# Side-chain changes in a minibinder against a Bacteroides cytoskeletal protein

The target is a polymer-forming cytoskeletal protein from Bacteroides. The site is a set of strands and adjoining loops, where two tyrosines lie among mostly polar side chains.

Target sequence: MFNSKKGIDDKVSNKLTTLSSQSLIKGDCSIDGDMRIDGTIEGNIQCTGKVVIGPEGRINGNISCTHACLHGTIIGDAYVKEELTLKANCVMQGNIYTTKLEIESQAKFNGSCSTNDMNHEVKLLGTIAE

Starting 76-residue binder: SSRVAELINELMDIEFKYRIIIMGVVDDPEKARKMLKENLEEMKKRGASEEDIKEFKRLARRALRLVKEIKKRKAQ

The two are predicted to dock like this:
């Protein structure tokens, strides 16, 4: 229970909107803050903060946010201002637009990526790795 | 590539200001135009000031230019 603990009175994080597992939303969401998604959204998501898609989370549509961490599935494009992390076993099918992209070795990504973080990806893999 | 990310960041600032989800239609200028027009009509129904409407029209034109440029670069 992360919300029952220390530091509550000092550095309380931004408000978090959570979609629990087995939930389904059909439609678009605009959130001023952070969002954790363990259920399914069929539509587009706008968050000003961080989006975390849990292992059971599924997005069928586009996301736009400042930071994102994907453990689950997204079918659509990801527009992430600063950093997107594709965690192991995630499924990302679509195009990525971000400043920095991190991909764990067991992540599945089909699509294109537009990023300016050349130091983390291109130098180590060479031209034929992709 | 970094140019596309810059264009998207500018477009995201506009969409955040008006809470319009343009990134759902970022490569479809006609749908983006429709979404922006619908927001303008809603602003008028709610009695937005003439100054707010003028500013939105200016930013909507810029947003449409950004959508068209993003679409062009994504097709490359």
């Amino acid at each position: 229970m992360f919300n029952s603990k220390k530091g509550i009175d000092d550095k309380v994080s931004n408000k978090l909107t959570t979609l629990s597992s087995q939930s389904l939303i059909k439609g678009d969401c605009s959130i001023d803050g952070d969002m954790r998604i363990d259920g399914t959204i069929e539509g587009n998501i706008q968050c000003t903060g961080k989006v975390v898609i849990g292992p059971e989370g599924r997005i069928n549509g586009n996301i736009s946010c400042t930071h994102a961490c994907l453990h689950g599935t997204i079918i659509g494009d990801a527009y992430v201002k600063e950093e997107l992390t594709l965690k192991a076993n995630c499924v990302m099918q679509g195009n990525i637009y971000t400043t920095k992209l991190e991909i764990e070795s067991q992540a599945k990504f089909n699509g294109s990526c537009s990023t300016n973080d050349m130091n983390h990806e291109v130098k180590l893999l060479g031209t034929i790795a992709e | 590539s970094s140019r596309v990310a810059e264009l998207i960041n500018e477009l995201m600032d506009i969409e955040f200001k008006y809470r319009i989800i343009i990134m759902g239609v970022v490569d479809d200028p006609e749908k983006a135009r429709k979404m922006l027009k619908e927001n303008l009509e809603e602003m008028k129904k709610r009695g937005a000031s003439e100054e707010d409407i003028k500013e939105f029209k200016r930013l909507a034109r810029r947003a449409l230019r950004l959508v068209k440029e993003i679409k062009k670069r994504k097709a490359q």

The binder's first helix runs across target Y97, Y79, K81, S64 and Q46. The following loop reaches target D28 and N62, and the third helix also meets the tyrosines. Nothing here is measured: structures and outcomes alike are computed predictions. Each trial alters the best design so far, called the reference.

Trial 1. The changes are V4L and R19N. Binder V4, in the first helix, rests on target Y97, while loop residue R19 grazes target S30, D32 and Q46. The pair is predicted to favor binding and is carried forward. L4 only brushes the tyrosine, but N19 hydrogen-bonds to target S30 through both backbone and side chain. The short amide may seat the loop better, though neither change is tested alone.

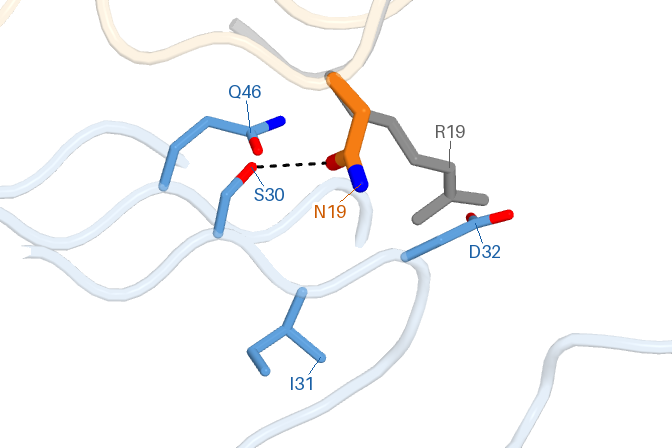
R19N beside target S30, D32 and Q46, with the old side chain gray, the new one orange and target residues blue. Dashes in these pictures mark polar contacts in a single prediction; the discussion ignores those that don't recur across predictions.

Trial 2. F16N and Y18H alter the first helix. Binder F16 covers a patch including target Q46, T48, C65 and K81; Y18 has no lasting contact. The variant is expected to lose much of its affinity, and cannot be placed reliably. A small amide probably cannot replace the ring's broad packing.

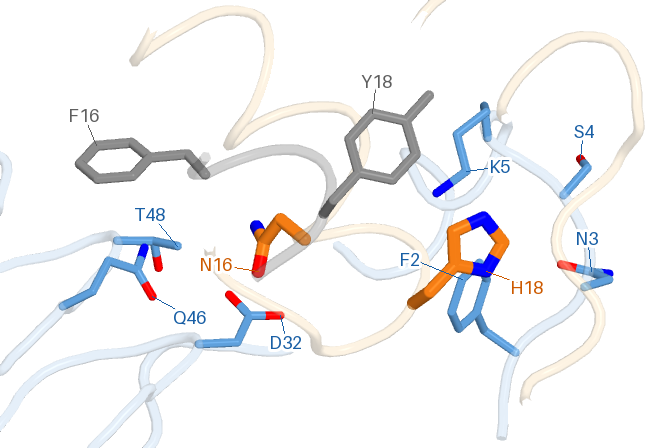
F16N and Y18H, with target K5, D32, Q46 and T48.

Trial 3. In the same helix, D13P replaces the salt-bridge partner of target K81, and Y18N a residue without steady contact. The modelled complex seems far more loosely bound, with no dependable pose. Proline removes the charge and may also distort the helix.

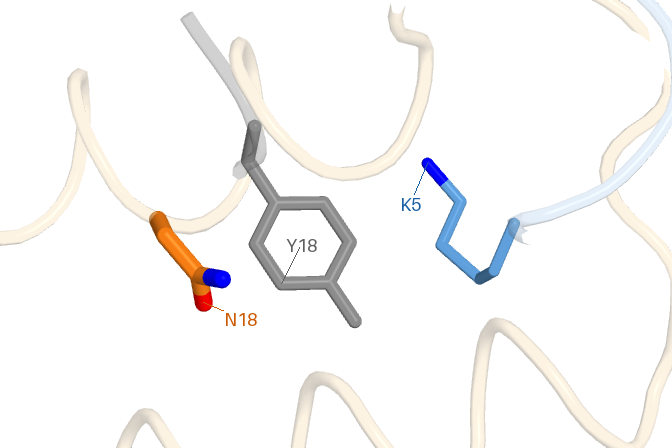
Y18N, with target K5.

Trial 4. N19G and M23L both fall in the loop. Binder N19 holds target S30, while M23 lies against target S64 and Y79 and makes a backbone hydrogen bond to target N62. Computationally, this variant binds very unfavorably compared with the reference. Its placement is uncertain, but glycine may loosen the loop, and branched leucine may fit less well than flexible methionine.

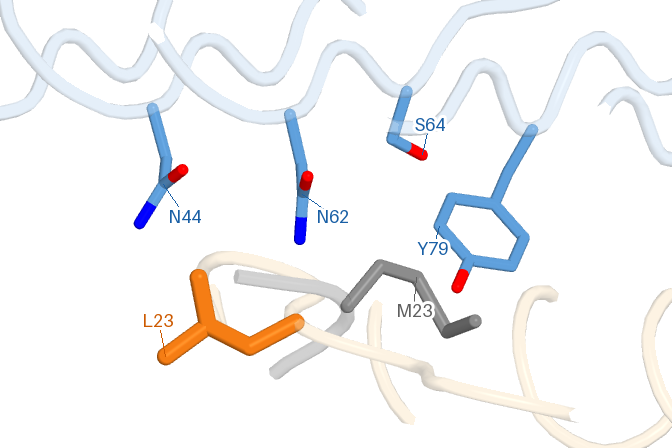
M23L among target N44, N62, S64 and Y79.

Trial 5. K17G in the first helix and D52Q in the third replace residues that make no steady contact with the target. The model says they greatly weaken the interface, and it settles on no pose. Contacts do not explain this; glycine may destabilize the helix next to binder F16.

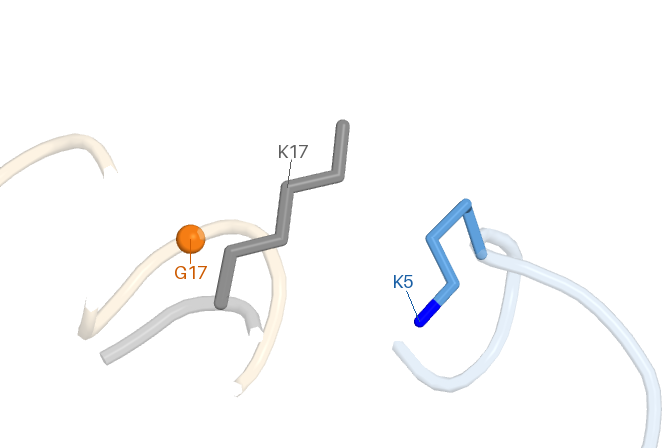
K17G, with target K5.

Trial 6. E15A comes with I20P. Binder E15, in the first helix, leans on target Q46 and hydrogen-bonds to target S64; loop residue I20 skims target S30 and Q46. The predicted effect is a sharp fall in affinity, without a trustworthy pose. Alanine cannot make the side-chain hydrogen bond, and proline may force an unsuitable loop shape.

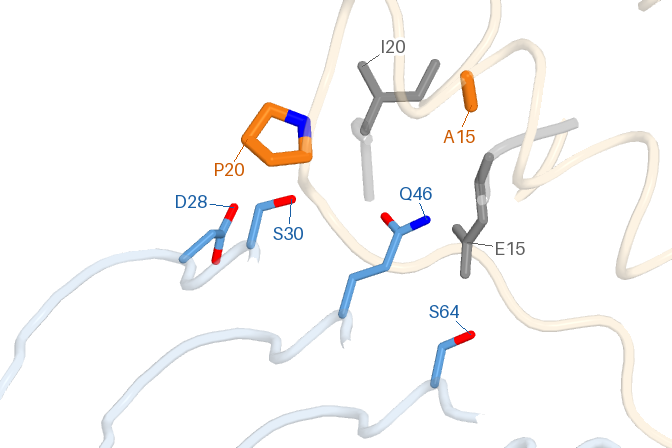
I20P and E15A, with target D28, S30, Q46 and S64.

Trial 7. I8V shortens a first-helix residue lying against target Y79 and Y97, and E55Y changes a third-helix position with no stable contact. Together they are predicted to strongly disfavor binding. V8 just grazes target Y79, and binder Y55 gains no partner. Valine is probably too short to span both tyrosines, although E55Y could contribute.

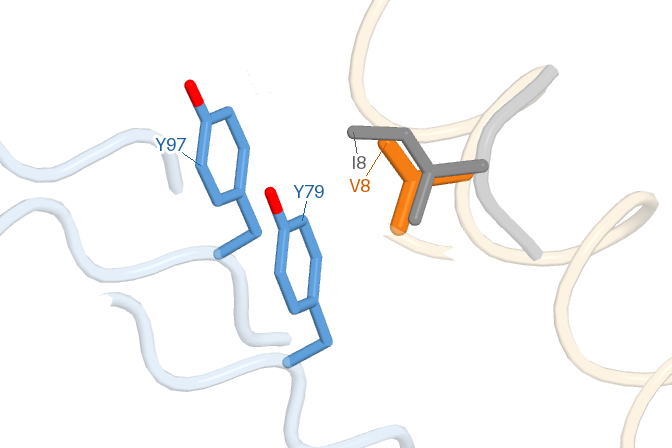
I8V beside target Y79 and Y97.

Trial 8. The loop receives N19L and G24N. Binder N19 hydrogen-bonds to target S30, and G24 lightly touches target N44 and N62. Expected affinity drops steeply. L19 keeps the backbone bond and reaches target D32, and N24 hydrogen-bonds to target D28 and N44. However, target S30 loses its side-chain bond and its packing with binder I21. The new contacts may come at the price of backbone strain once the glycine is gone.

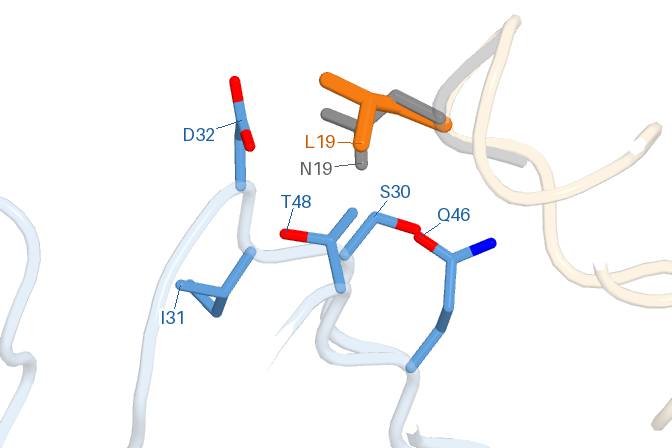
N19L, with target S30, I31, D32, Q46 and T48.

Trial 9. M12L and D13R change neighbors in the first helix. Binder M12 contacts target S64, Y79 and K81, and D13 pairs with that same lysine. In the model, the complex seems much more loosely bound and has no reliable arrangement. Arginine likely turns attraction to the lysine into repulsion; leucine's share is unknown.

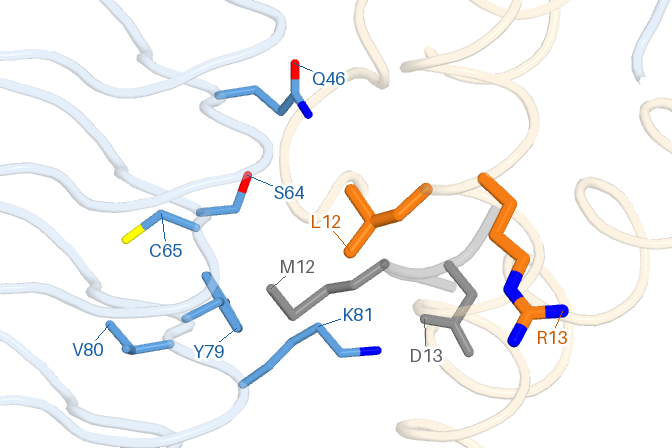
M12L and D13R, with target S64, C65, Y79 and K81.

Trial 10. I21V trims a loop residue touching target D28, C29, S30, N44 and Q46, while R73L replaces a third-helix residue with no steady contact. Computationally, the variant binds favorably compared with the reference, and takes its place. V21 touches just target N44 and Q46, the backbone of binder E15 regains a starting-design hydrogen bond to target Q46, and binder N19 now only brushes target S30. The smaller valine may let the backbone settle, though L73 could help indirectly.

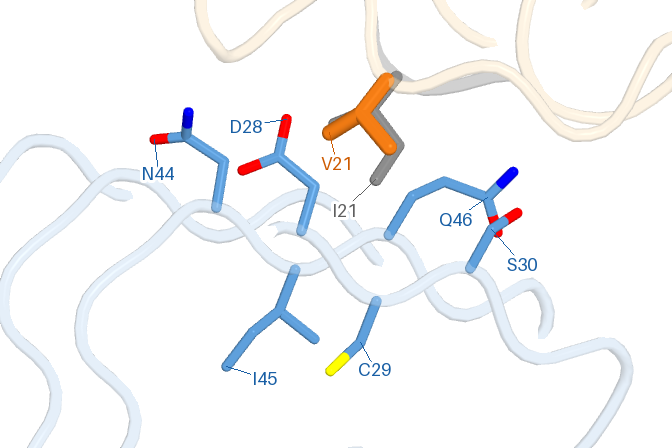
I21V among target D28, C29, S30, N44 and Q46.

Trial 11. E15N is paired with K74M. Binder E15 hydrogen-bonds to target Q46 and S64; K74, in the third helix, lies against both tyrosines and hydrogen-bonds to target Y79. The model says the interface weakens. N15 bonds to target Q46 but no longer to S64, and M74 scarcely reaches target Y97. Binder N19 gains hydrogen bonds while L4 and M12 lose packing, suggesting a shift toward the loop at the helix's expense.

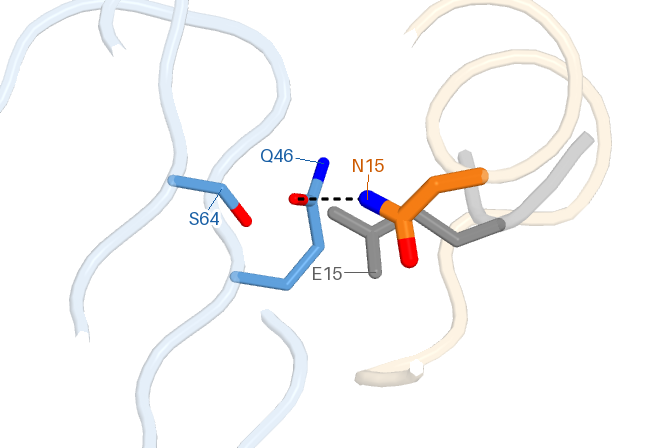
E15N beside target Q46 and S64.

Trial 12. The changes are M12F and N19V. Binder M12 sits against target S64, C65, Y79 and K81, while N19 grazes target S30 and Q46. Their predicted effect is to lower affinity. F12 trades target S64 and C65 for V80, and V19 rests on target S30 through D32. The backbone bond to target Q46 disappears, and the one to target N62 passes from binder M23 to G24. The rigid ring may be nudging the binder out of position.

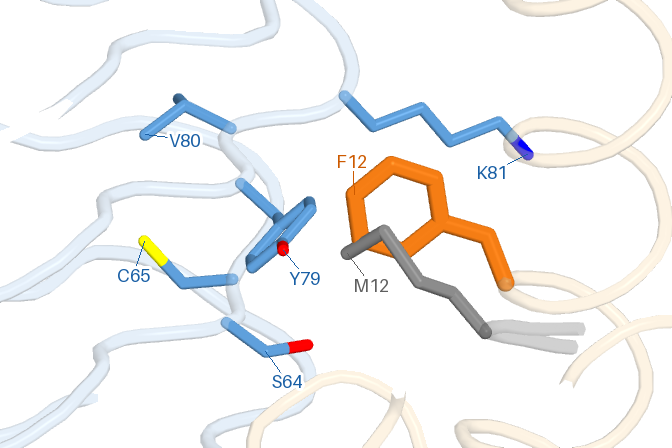
M12F among target S64, C65, Y79, V80 and K81.

Trial 13. E15F replaces the glutamate engaging target Q46 and S64, and N39D changes a second-helix residue without lasting contact. In the prediction they heavily disfavor binding, and no clear pose emerges. A bulky ring that cannot hydrogen-bond probably suits this polar spot poorly.

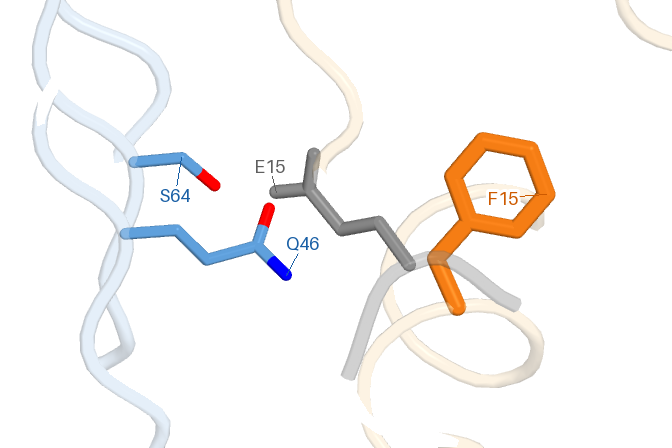
E15F beside target Q46 and S64.

Trial 14. I20T and V26A alter the loop, where I20 skims target S30 and Q46 and V26 leans on target Y79. The variant is expected to lose a great deal of affinity. T20 keeps the same faint contacts, A26 hardly reaches the tyrosine, and binder E15 loses its backbone bond to target Q46. Reduced tyrosine packing is a plausible cause, though threonine might also unsettle the loop.

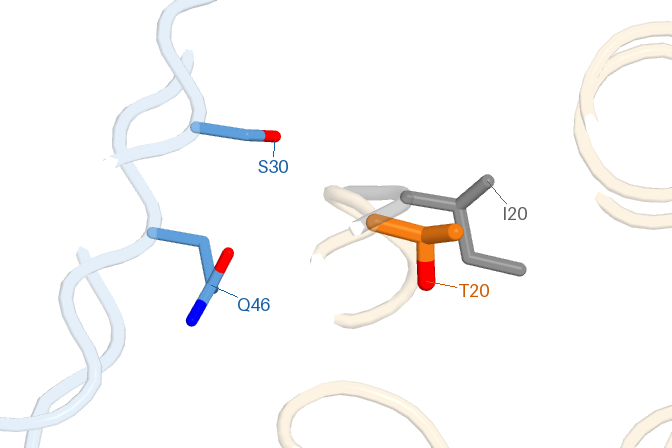
I20T beside target S30 and Q46.

Trial 15. M23L and K74L change two binder residues touching target Y79; M23 also engages target N62 and S64, and K74 target Y97. The computed complex seems far more loosely bound. L23 keeps its packing but cedes the backbone bond to binder G24, and L74 retains only target Y97. Binder M12, E15 and F16 also lose contacts, suggesting that the disturbance spreads to the first helix.

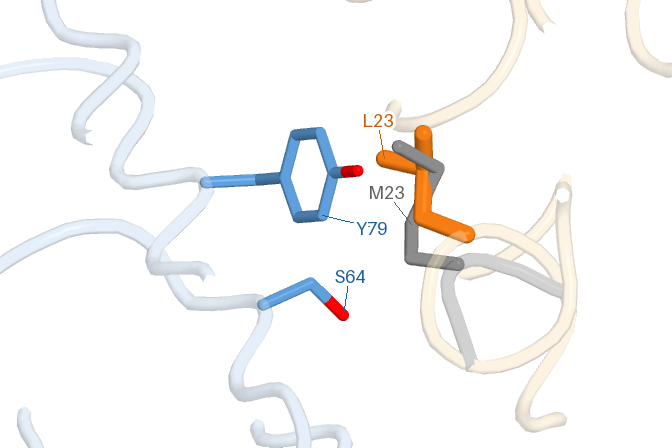
M23L beside target S64 and Y79.

Trial 16. I20V shortens the loop residue grazing target S30 and Q46, and K74E reverses the charge lying against target Y79 and Y97. Computationally, this variant binds much less favorably than the reference, with no credible placement. Repulsion from target D77, which pairs with binder K74 in the starting design, may add to the cost of losing the lysine's contacts.

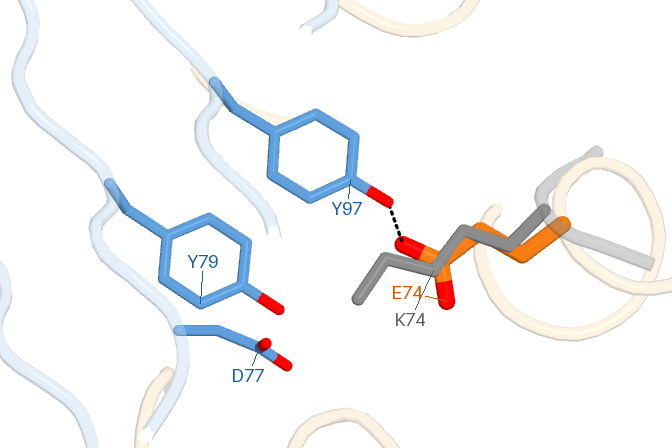
K74E, with target D77, Y79 and Y97.

Trial 17. N19A and V21D change the loop, where N19 lightly touches target S30 and Q46 and V21 rests on target N44 and Q46. The model says they severely weaken the interface, leaving the pose unresolved. Aspartate likely pays for burying a charge near target D28, although alanine's part cannot be separated.

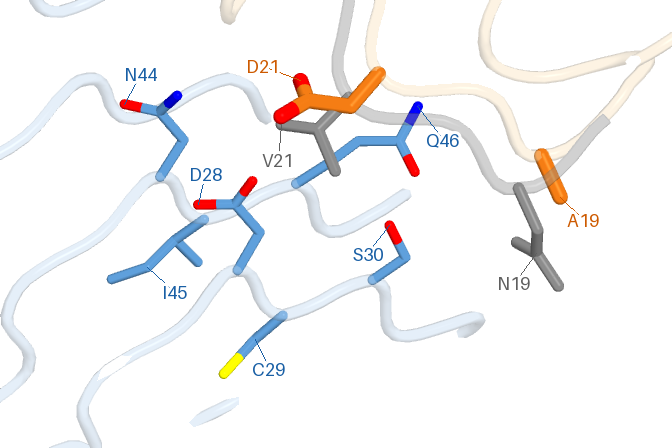
V21D and N19A, with target D28, S30, N44 and Q46.

The best design is that of trial 10, carrying V4L, R19N, I21V and R73L. Its interface is modelled with confidence, and it is predicted to bind far better than the start.

Final sequence: SSRLAELINELMDIEFKYNIVIMGVVDDPEKARKMLKENLEEMKKRGASEEDIKEFKRLARRALRLVKEIKKLKAQ

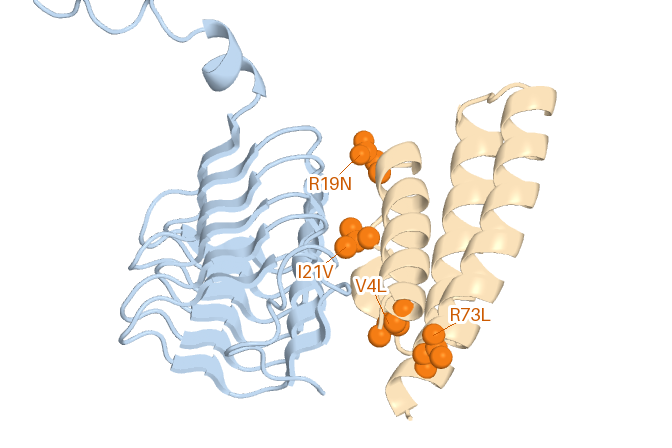
The final complex, with the target pale blue, the binder pale orange and side chains that differ from the start as orange spheres.

Because the changes come in pairs, preferences at single positions are inferences. The predictions favor covering target Y79 and Y97 with nonpolar side chains of sufficient reach, namely binder I8, M12, M23 and V26, joined by K74, which offers both packing and a hydrogen bond. Flexible methionine appears preferable at binder positions 12 and 23. Along the first helix, they favor acidic D13 opposite target K81, hydrogen-bonding E15 at target Q46 and S64, and aromatic F16 over the patch around target T48.

In the binder's loop, the predictions favor a short amide at 19, a compact hydrophobic residue at 21, and keeping I20 and G24. They argue against proline or glycine within the first helix, positive charge facing target K81, negative charge at binder positions 21 and 74, and shorter side chains against the tyrosines.